# Stepwise mutation of a minibinder against an isochorismatase-like protein

The target was a bacterial isochorismatase-like domain-containing protein.

Target sequence: MNALMVIDLLKDFLEPQGALYCGEAARQIIPFVTAKVTEFRQKEQPVIFIMDAHQKDDLEFNRFPVHCLAGSWGAELIDDLADQAEEYALAKKIFKQRYSGFYGTPLAENLRELAPEEVQVVGVCTNICVLYTVEELCNRDYKVVVYRQGVASFDLQAHNWALAQMESVLGTNVL

Starting binder sequence: MSEHRRESLAEEMELQIENLRRMGASEEQLRELEALYQEFKATGDAEVAQRFKALHMRYFQEARR

In silico complex, binder last:
């Protein structure tokens, strides 16, 4: 049994009006991500949505503009994924306030319960939340796949560097 | 633009200005952003929101340095 991890496919990152919009090129991952979620649903395999959800006094806002406020439009999944996240019995939402999906969340416990043979990863941004979550997946000895067509960043150089880092240093399978 | 999105965006703009003030932005920078915020509140114009976002990002990066 495999698990799919979908990181920060949120309106603030992927909609043009979003507070930290990653650009039109980043939106190009959406068809691949939607297809992968559908594939996992058809195989009755778990899908974990990792979702930025900040309080308005979050100290992270010293490093990034205010974004993904809990309960706001910007913290919602993009419309392409919203219905699947709500309707699929093996879909789970995990809300985070930092870069890694593990930090301050029940993700580690949830993954131990699922005991996946492989964790497949898509999402944004490749060099931030994706990278730091993948690092913690690798620290826990999970077999990790990252899909090139399913990850993006606003910074192409950082994106390419992060993929190389995941492959050469973290030992992930970058497909 | 949905009512939910418009309300969320107005709250966000206010918080962006408050956060930038705390980070030490100049009075002139804050007044420019406040003017766009008030224009968005009056019109709901998506283009005004885009101008706010671009200008705020520039001043945020300057303040962070």
């Amino acid at each position: 049994m495999n698990a799919l991890m979908v990181i920060d496919l949120l309106k603030d990152f992927l909609e043009p009006q979003g507070a930290l919009y990653c650009g039109e090129a980043a939106r190009q991952i959406i068809p691949f991500v939607t297809a992968k979620v559908t594939e996992f649903r058809q195989k009755e395999q778990p899908v974990i949505f990792i979702m930025d959800a900040h309080q308005k006094d979050d100290l992270e806002f010293n490093r990034f503009p205010v974004h993904c406020l809990a309960g706001s439009w910007g913290a919602e999944l993009i419309d392409d994924l919203a219905d699947q996240a709500e309707e699929y019995a093996l879909a789970k939402k995990i809300f985070k306030q930092r870069y890694s999906g593990f930090y301050g969340t029940p993700l580690a416990e949830n993954l131990r319960e699922l005991a996946p043979e492989e964790v497949q990863v898509v999402g944004v941004c490749t060099n931030i939340c994706v990278l730091y979550t993948v690092e913690e997946l690798c620290n826990r000895d999970y077999k990790v796949v990252v899909y090139r067509q399913g990850v993006a960043s606003f910074d192409l150089q950082a994106h390419n560097w992060a993929l190389a880092q995941m492959e050469s240093v973290l030992g992930t399978n970058v497909l | 633009m949905s009512e939910h999105r418009r309300e969320s965006l107005a709250e966000e703009m206010e918080l962006q200005i408050e956060n930038l003030r705390r980070m030490g932005a100049s009075e002139e920078q804050l007044r420019e952003l406040e003017a766009l915020y008030q224009e968005f509140k009056a019109t709901g114009d998506a283009e005004v929101a885009q101008r706010f976002k671009a200008l705020h990002m520039r001043y945020f990066q300057e303040a962070r340095r």

All structures and all effects of mutations described here were inferred from computational predictions, not measured.

## Step 1: R22→E

Binder R22, in helix 1, formed a hydrogen bond with target N62. Reversing its charge was predicted to be neutral, and the parent sequence was kept. E22 made no lasting contact with the target, which suggests that the bond to target N62 contributed little.

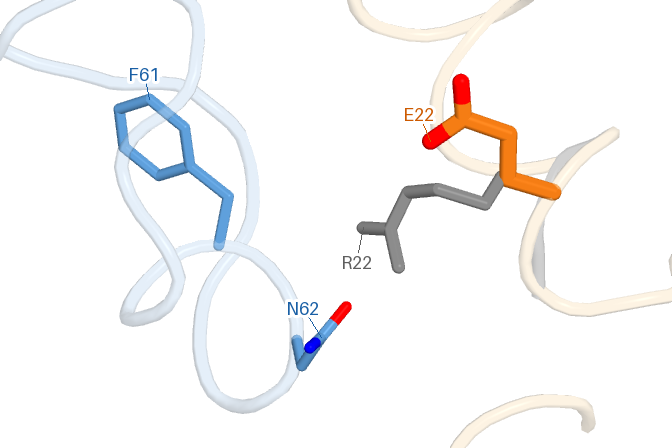
R22→E beside target F61 and N62, with the old side chain in gray, the new one in orange and target residues in blue. Each close-up shows one of several predicted models, with close polar atoms joined by dashes; only those that persist from model to model count as bonds in the text.

## Step 2: H4→R + S8→N

Early in helix 1, binder H4 lay against target W73 and hydrogen-bonded to target E76, while binder S8 bonded to the backbone of that tryptophan. Predicted binding was about the same after the double mutation, so the parent sequence stayed. Neither R4 nor N8 engaged the target consistently, implying that these contacts were dispensable in this background.

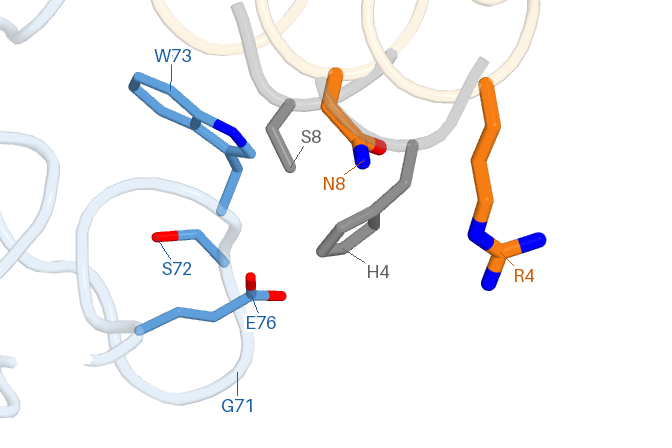
H4→R + S8→N near target G71, S72, W73 and E76.

## Step 3: M23→N + F60→W

Binder M23, in helix 1, only grazed target F61 and N62, whereas binder F60, in helix 3, rested on target R63, F64 and P65. The modelled interface deteriorated sharply, and the pair was discarded.

Both new residues had the same partners as the old ones, but binder H4, S8 and L15 lost contacts. The bulkier indole may have shifted the binder, or asparagine may have weakened helix 1. The two effects could not be separated.

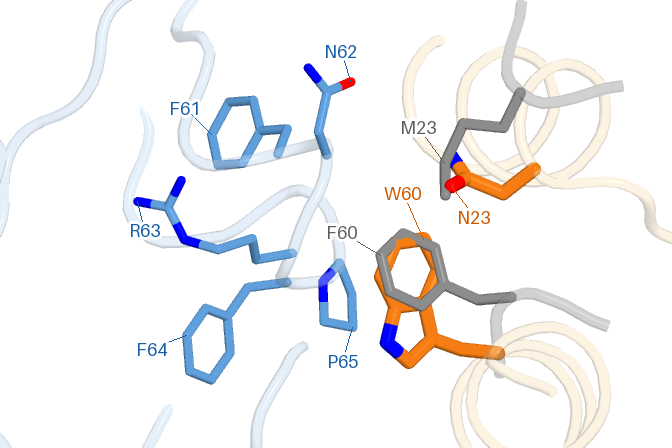
M23→N + F60→W with target F61, N62, R63, F64 and P65.

## Step 4: R22→E + M23→F

This step replaced binder R22, the partner of target N62, together with M23, at the fringe of target F61 and N62. The combination was predicted to be strongly deleterious and was dropped. The binder could no longer be placed reliably on the target. Since R22→E alone had been neutral, suspicion falls on F23, whose rigid ring may not fit where flexible methionine did.

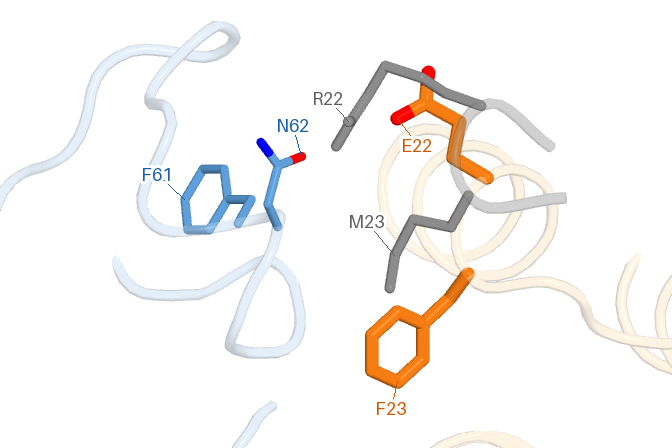
R22→E + M23→F next to target F61 and N62.

## Step 5: Q16→Y

In the middle of helix 1, binder Q16 contacted target P65 and V66 and hydrogen-bonded to the backbone of the latter. Tyrosine was predicted to diminish binding and was not retained.

Y16 still touched target V66 but lacked the backbone bond, and binder S8 and Q50 lost their hydrogen bonds too. The glutamine amide probably reached the target's main chain in a way that a long, stiff phenol could not.

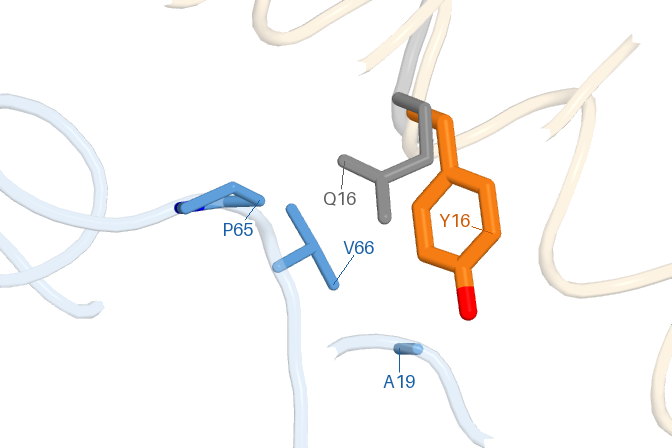
Q16→Y with target A19, P65 and V66.

## Step 6: Q50→M

Binder Q50, in helix 3, made a hydrogen bond to the backbone of target P16. With methionine there, the modelled interface improved, and this variant became the parent sequence.

M50 gave up the bond and lay against target P16 and Q17, while binder S8 gained contact with target S72. A flexible nonpolar chain covering the proline ring was plausibly worth more than a polar bond that had to compete with water.

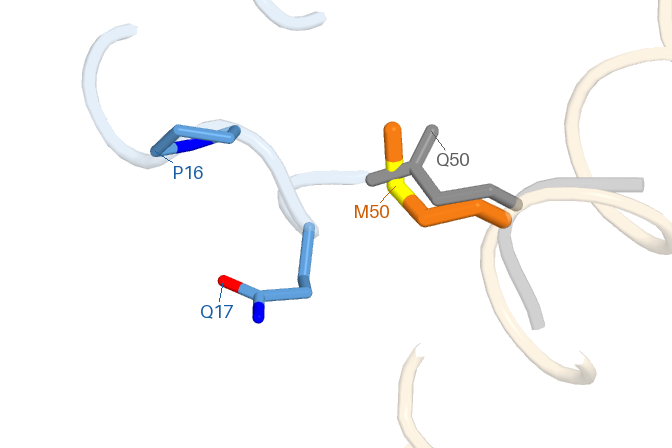
Q50→M beside target P16 and Q17.

## Step 7: Q16→L

Leucine replaced binder Q16, which still touched target P65 and V66 and bonded to the valine's backbone. Predicted binding fell steeply, and glutamine was kept. No trustworthy bound arrangement emerged, so new contacts could not be assessed. Leucine is close to glutamine in size, so this result and step 5 both point to the amide as the important feature.

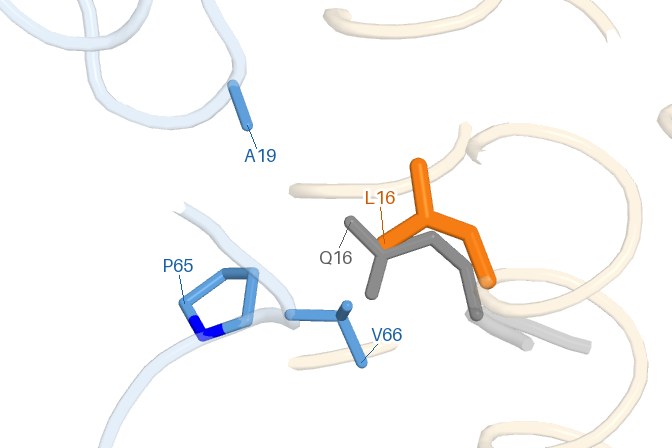
Q16→L near target A19, P65 and V66.

## Step 8: H56→Y

Binder H56, in helix 3, sat against target P65. The mutation was predicted to be deleterious, leaving the parent sequence unchanged.

Y56 kept that contact and added a hydrogen bond to the backbone of target V66. Other contacts were reshuffled: binder M57 reached target L20, for example, while binder Q16 lost target P65. The larger ring may have crowded a loop already engaged by helix 1, outweighing the extra bond.

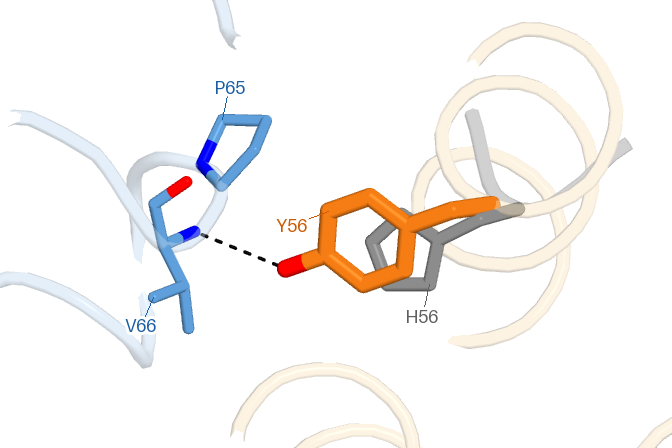
H56→Y with target P65 and V66.

## Step 9: R5→E + N19→Q

In helix 1, binder R5 hydrogen-bonded to target Q17 and leaned on target W73, while binder N19 bonded to the backbone of target F61. Together the mutations were predicted to boost binding, and both entered the parent sequence.

E5 kept the arginine's partners. Q19, longer than asparagine by a methylene, bonded to the backbone of target F61, F64 and V66 and nestled against target P65 and V66. Better reach into this loop is the likelier explanation, although neither mutation was tried alone.

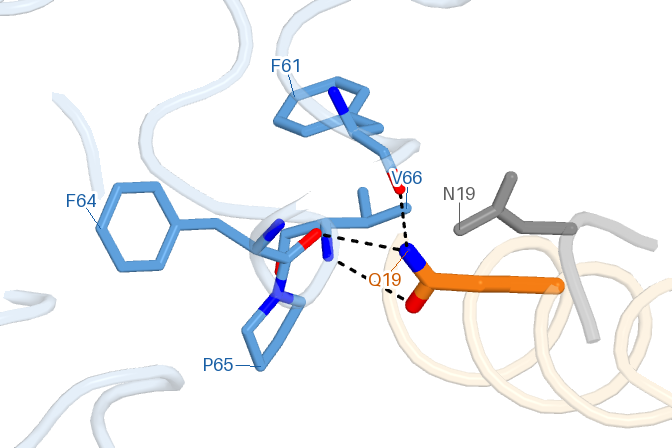
N19→Q among target F61, F64, P65 and V66.

## Step 10: Q16→V + Q19→P

Both binder glutamines hydrogen-bonded to the target's main chain, Q16 at target V66 and Q19 at target F61, F64 and V66. Replacing them was predicted to diminish binding severely, and the variant was set aside.

V16 kept only a nonpolar contact with target V66, and P19 had no stable partner. Neither side chain can form hydrogen bonds, and proline probably also distorted helix 1.

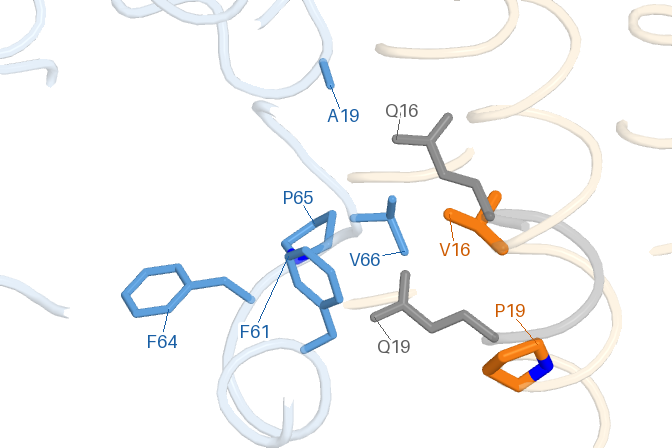
Q16→V + Q19→P with target A19, F61, F64, P65 and V66.

## Step 11: E12→L + F60→V

Binder E12, in helix 1, sat near the similarly negative target D12, and binder F60 covered target R63, F64 and P65. The modelled interface became much worse, so neither mutation was kept.

L12 removed the like-charge pairing and contacted target A19 and V66. However, V60 hardly reached target P65, and binder M57 lost contact with that proline. Loss of the broad aromatic surface may have overwhelmed any gain at position 12, though leucine could also have contributed to the decline.

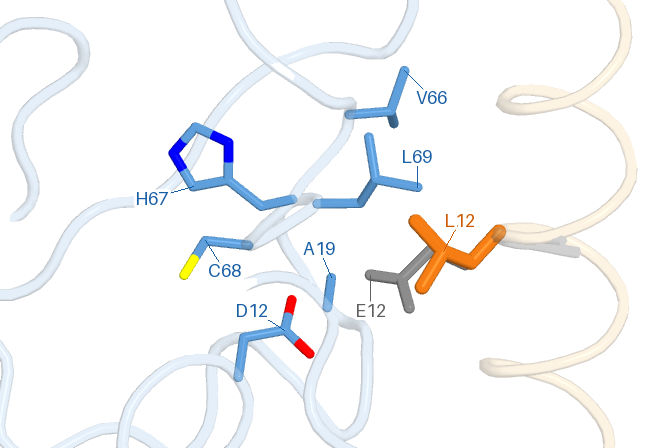
E12→L with target D12, A19, V66, H67, C68 and L69.

## Step 12: Q19→H + M50→W

Binder Q19 was bonded to the backbone of target F61, F64 and V66, and binder M50 lay across target P16 and Q17. This pair of mutations was predicted to be highly deleterious and was not carried forward.

H19 kept the backbone bond only to target F61, and W50 touched only target P16. Rigid rings presumably followed these loops less closely than flexible chains, but the share of each mutation is unknown.

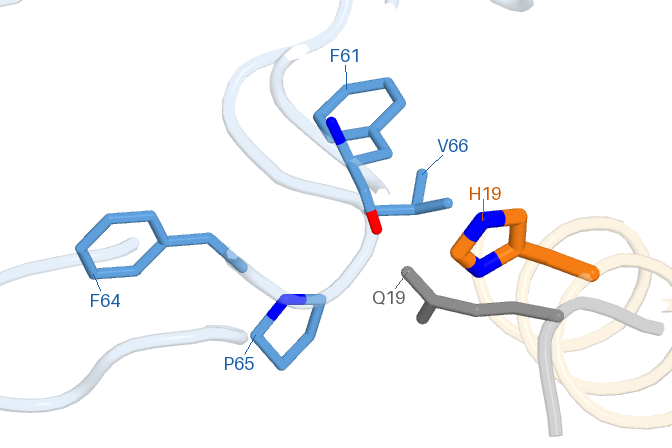
Q19→H beside target F61, F64, P65 and V66.

## Step 13: A46→V + M57→R

In helix 3, binder A46 just brushed target Q17, and binder M57 contacted target P65. The double mutation was predicted to be beneficial and gave the next parent sequence.

V46 made fuller contact with target Q17. R57 left the proline, hydrogen-bonded to the backbone of target G18 and A19, and lay along target L20. Arginine's long chain and guanidinium group suit exposed backbone carbonyls, so either these bonds or the added valine packing, or both, could explain the gain.

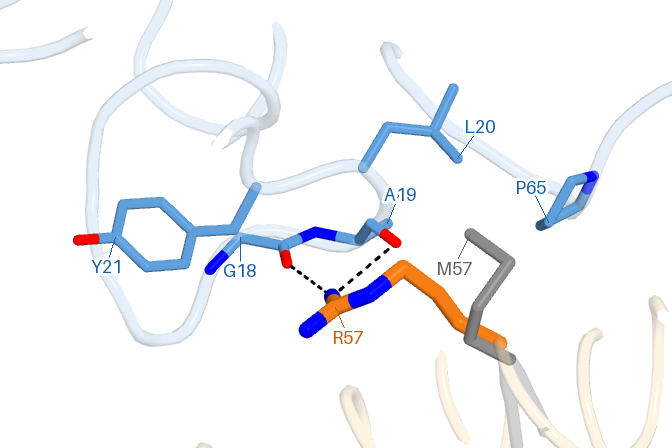
M57→R with target G18, A19, L20, Y21 and P65.

## Step 14: S8→E

Binder S8 fitted against target S72 and W73 and bonded to the tryptophan's backbone. Glutamate caused a large drop in predicted binding, and serine stayed.

E8 preserved the backbone bond, but both it and binder E5 now lay near the acidic target E76, and binder H4 lost its hold on target S72 and W73. Because uncharged asparagine had been tolerated in step 2, albeit in another background, charge repulsion is a plausible cause.

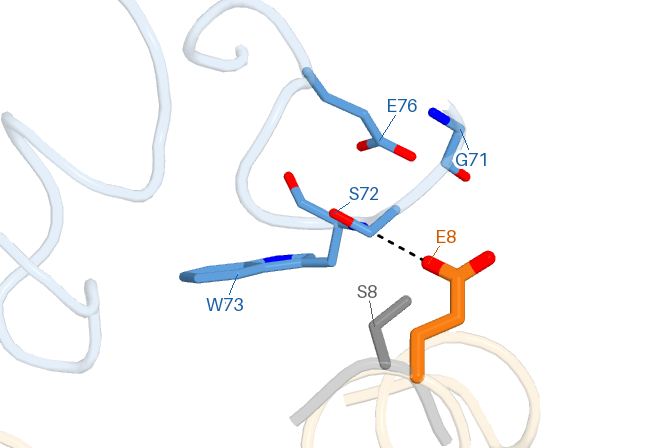
S8→E near target G71, S72, W73 and E76.

## Step 15: E12→M + V46→I

Binder E12 was still close to target D12, and binder V46 rested on target Q17. The modelled interface deteriorated with these mutations, and the parent sequence was retained.

M12 contacted target A19, V66, H67 and L69, while I46 stayed on target Q17. Binder R57 exchanged its backbone bonds with target G18 and A19 for bonding to the backbone of target Y21. Added bulk at either mutated position may have displaced the arginine.

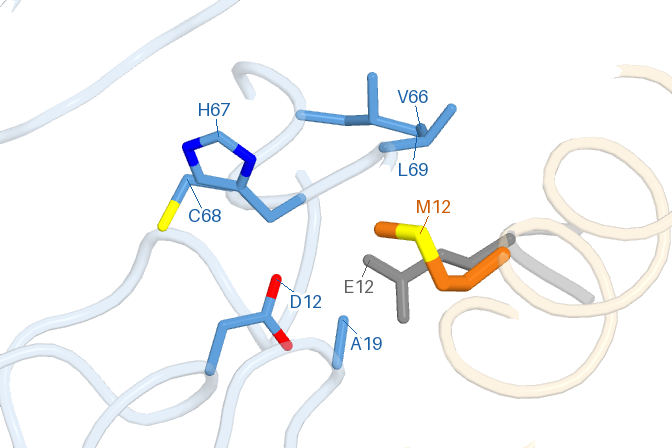
E12→M with target D12, A19, V66, H67, C68 and L69.

## Step 16: A49→S

Binder A49, in helix 3, had only a glancing contact with target Q17. Serine was predicted to diminish binding greatly and was rejected.

S49 touched target Q17 just as lightly, while binder H4 lost its contacts with target S72 and W73. These changes do not readily explain so large an effect. Serine's lower helix propensity is one possibility.

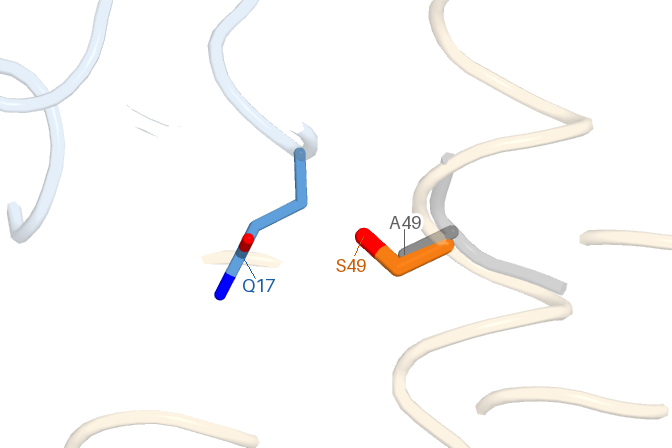
A49→S beside target Q17.

## Final design

The best design was the one from step 13, carrying R5→E + N19→Q + A46→V + Q50→M + M57→R. Its predicted binding was far better than that of the starting binder, and its interface was modelled with confidence.

Final binder sequence: MSEHERESLAEEMELQIEQLRRMGASEEQLRELEALYQEFKATGDVEVAMRFKALHRRYFQEARR

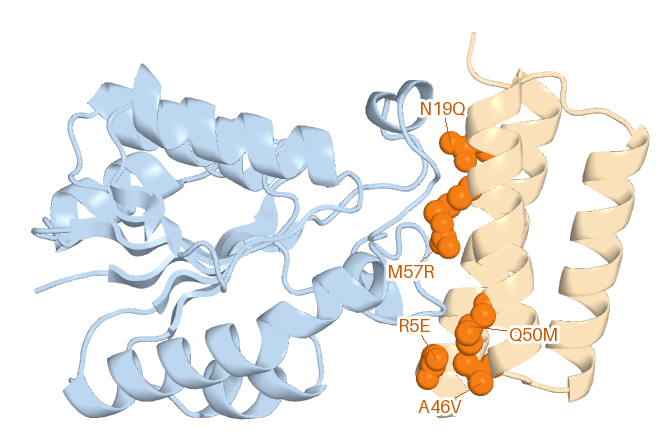
The whole final complex, with the target in pale blue, the binder in pale orange and side chains that differ from the start as orange spheres.

## What the predictions favor

The predictions favor a binder that offers hydrogen bonds to the backbone of the target's loops and covers their prolines. At the target loop from F61 to V66, this means glutamines at binder positions 16 and 19, with binder H56 and F60 lying over target P65 and binder L15 against target V66. At the target loop from P16 to L20, it means a flexible nonpolar methionine at binder position 50, along with valine at 46 and arginine at 57, which were favored as a pair. Binder H4, E5, S8 and L9 gather around target W73, where an uncharged residue appears to suit position 8. Binder R22 seems to matter little.

The predictions argue against removing the amide at binder position 16, enlarging H56 to tyrosine, placing an acid at position 8 near target E76, or changing A49 to serine. With less certainty, since these came in pairs, they also disfavor replacing binder Q19, M23 or F60, or putting tryptophan at position 50. Additional contacts were no guarantee of a better modelled interface, and neither variant with a hydrophobic residue at binder position 12 improved on its parent sequence, despite removing the like charge beside target D12.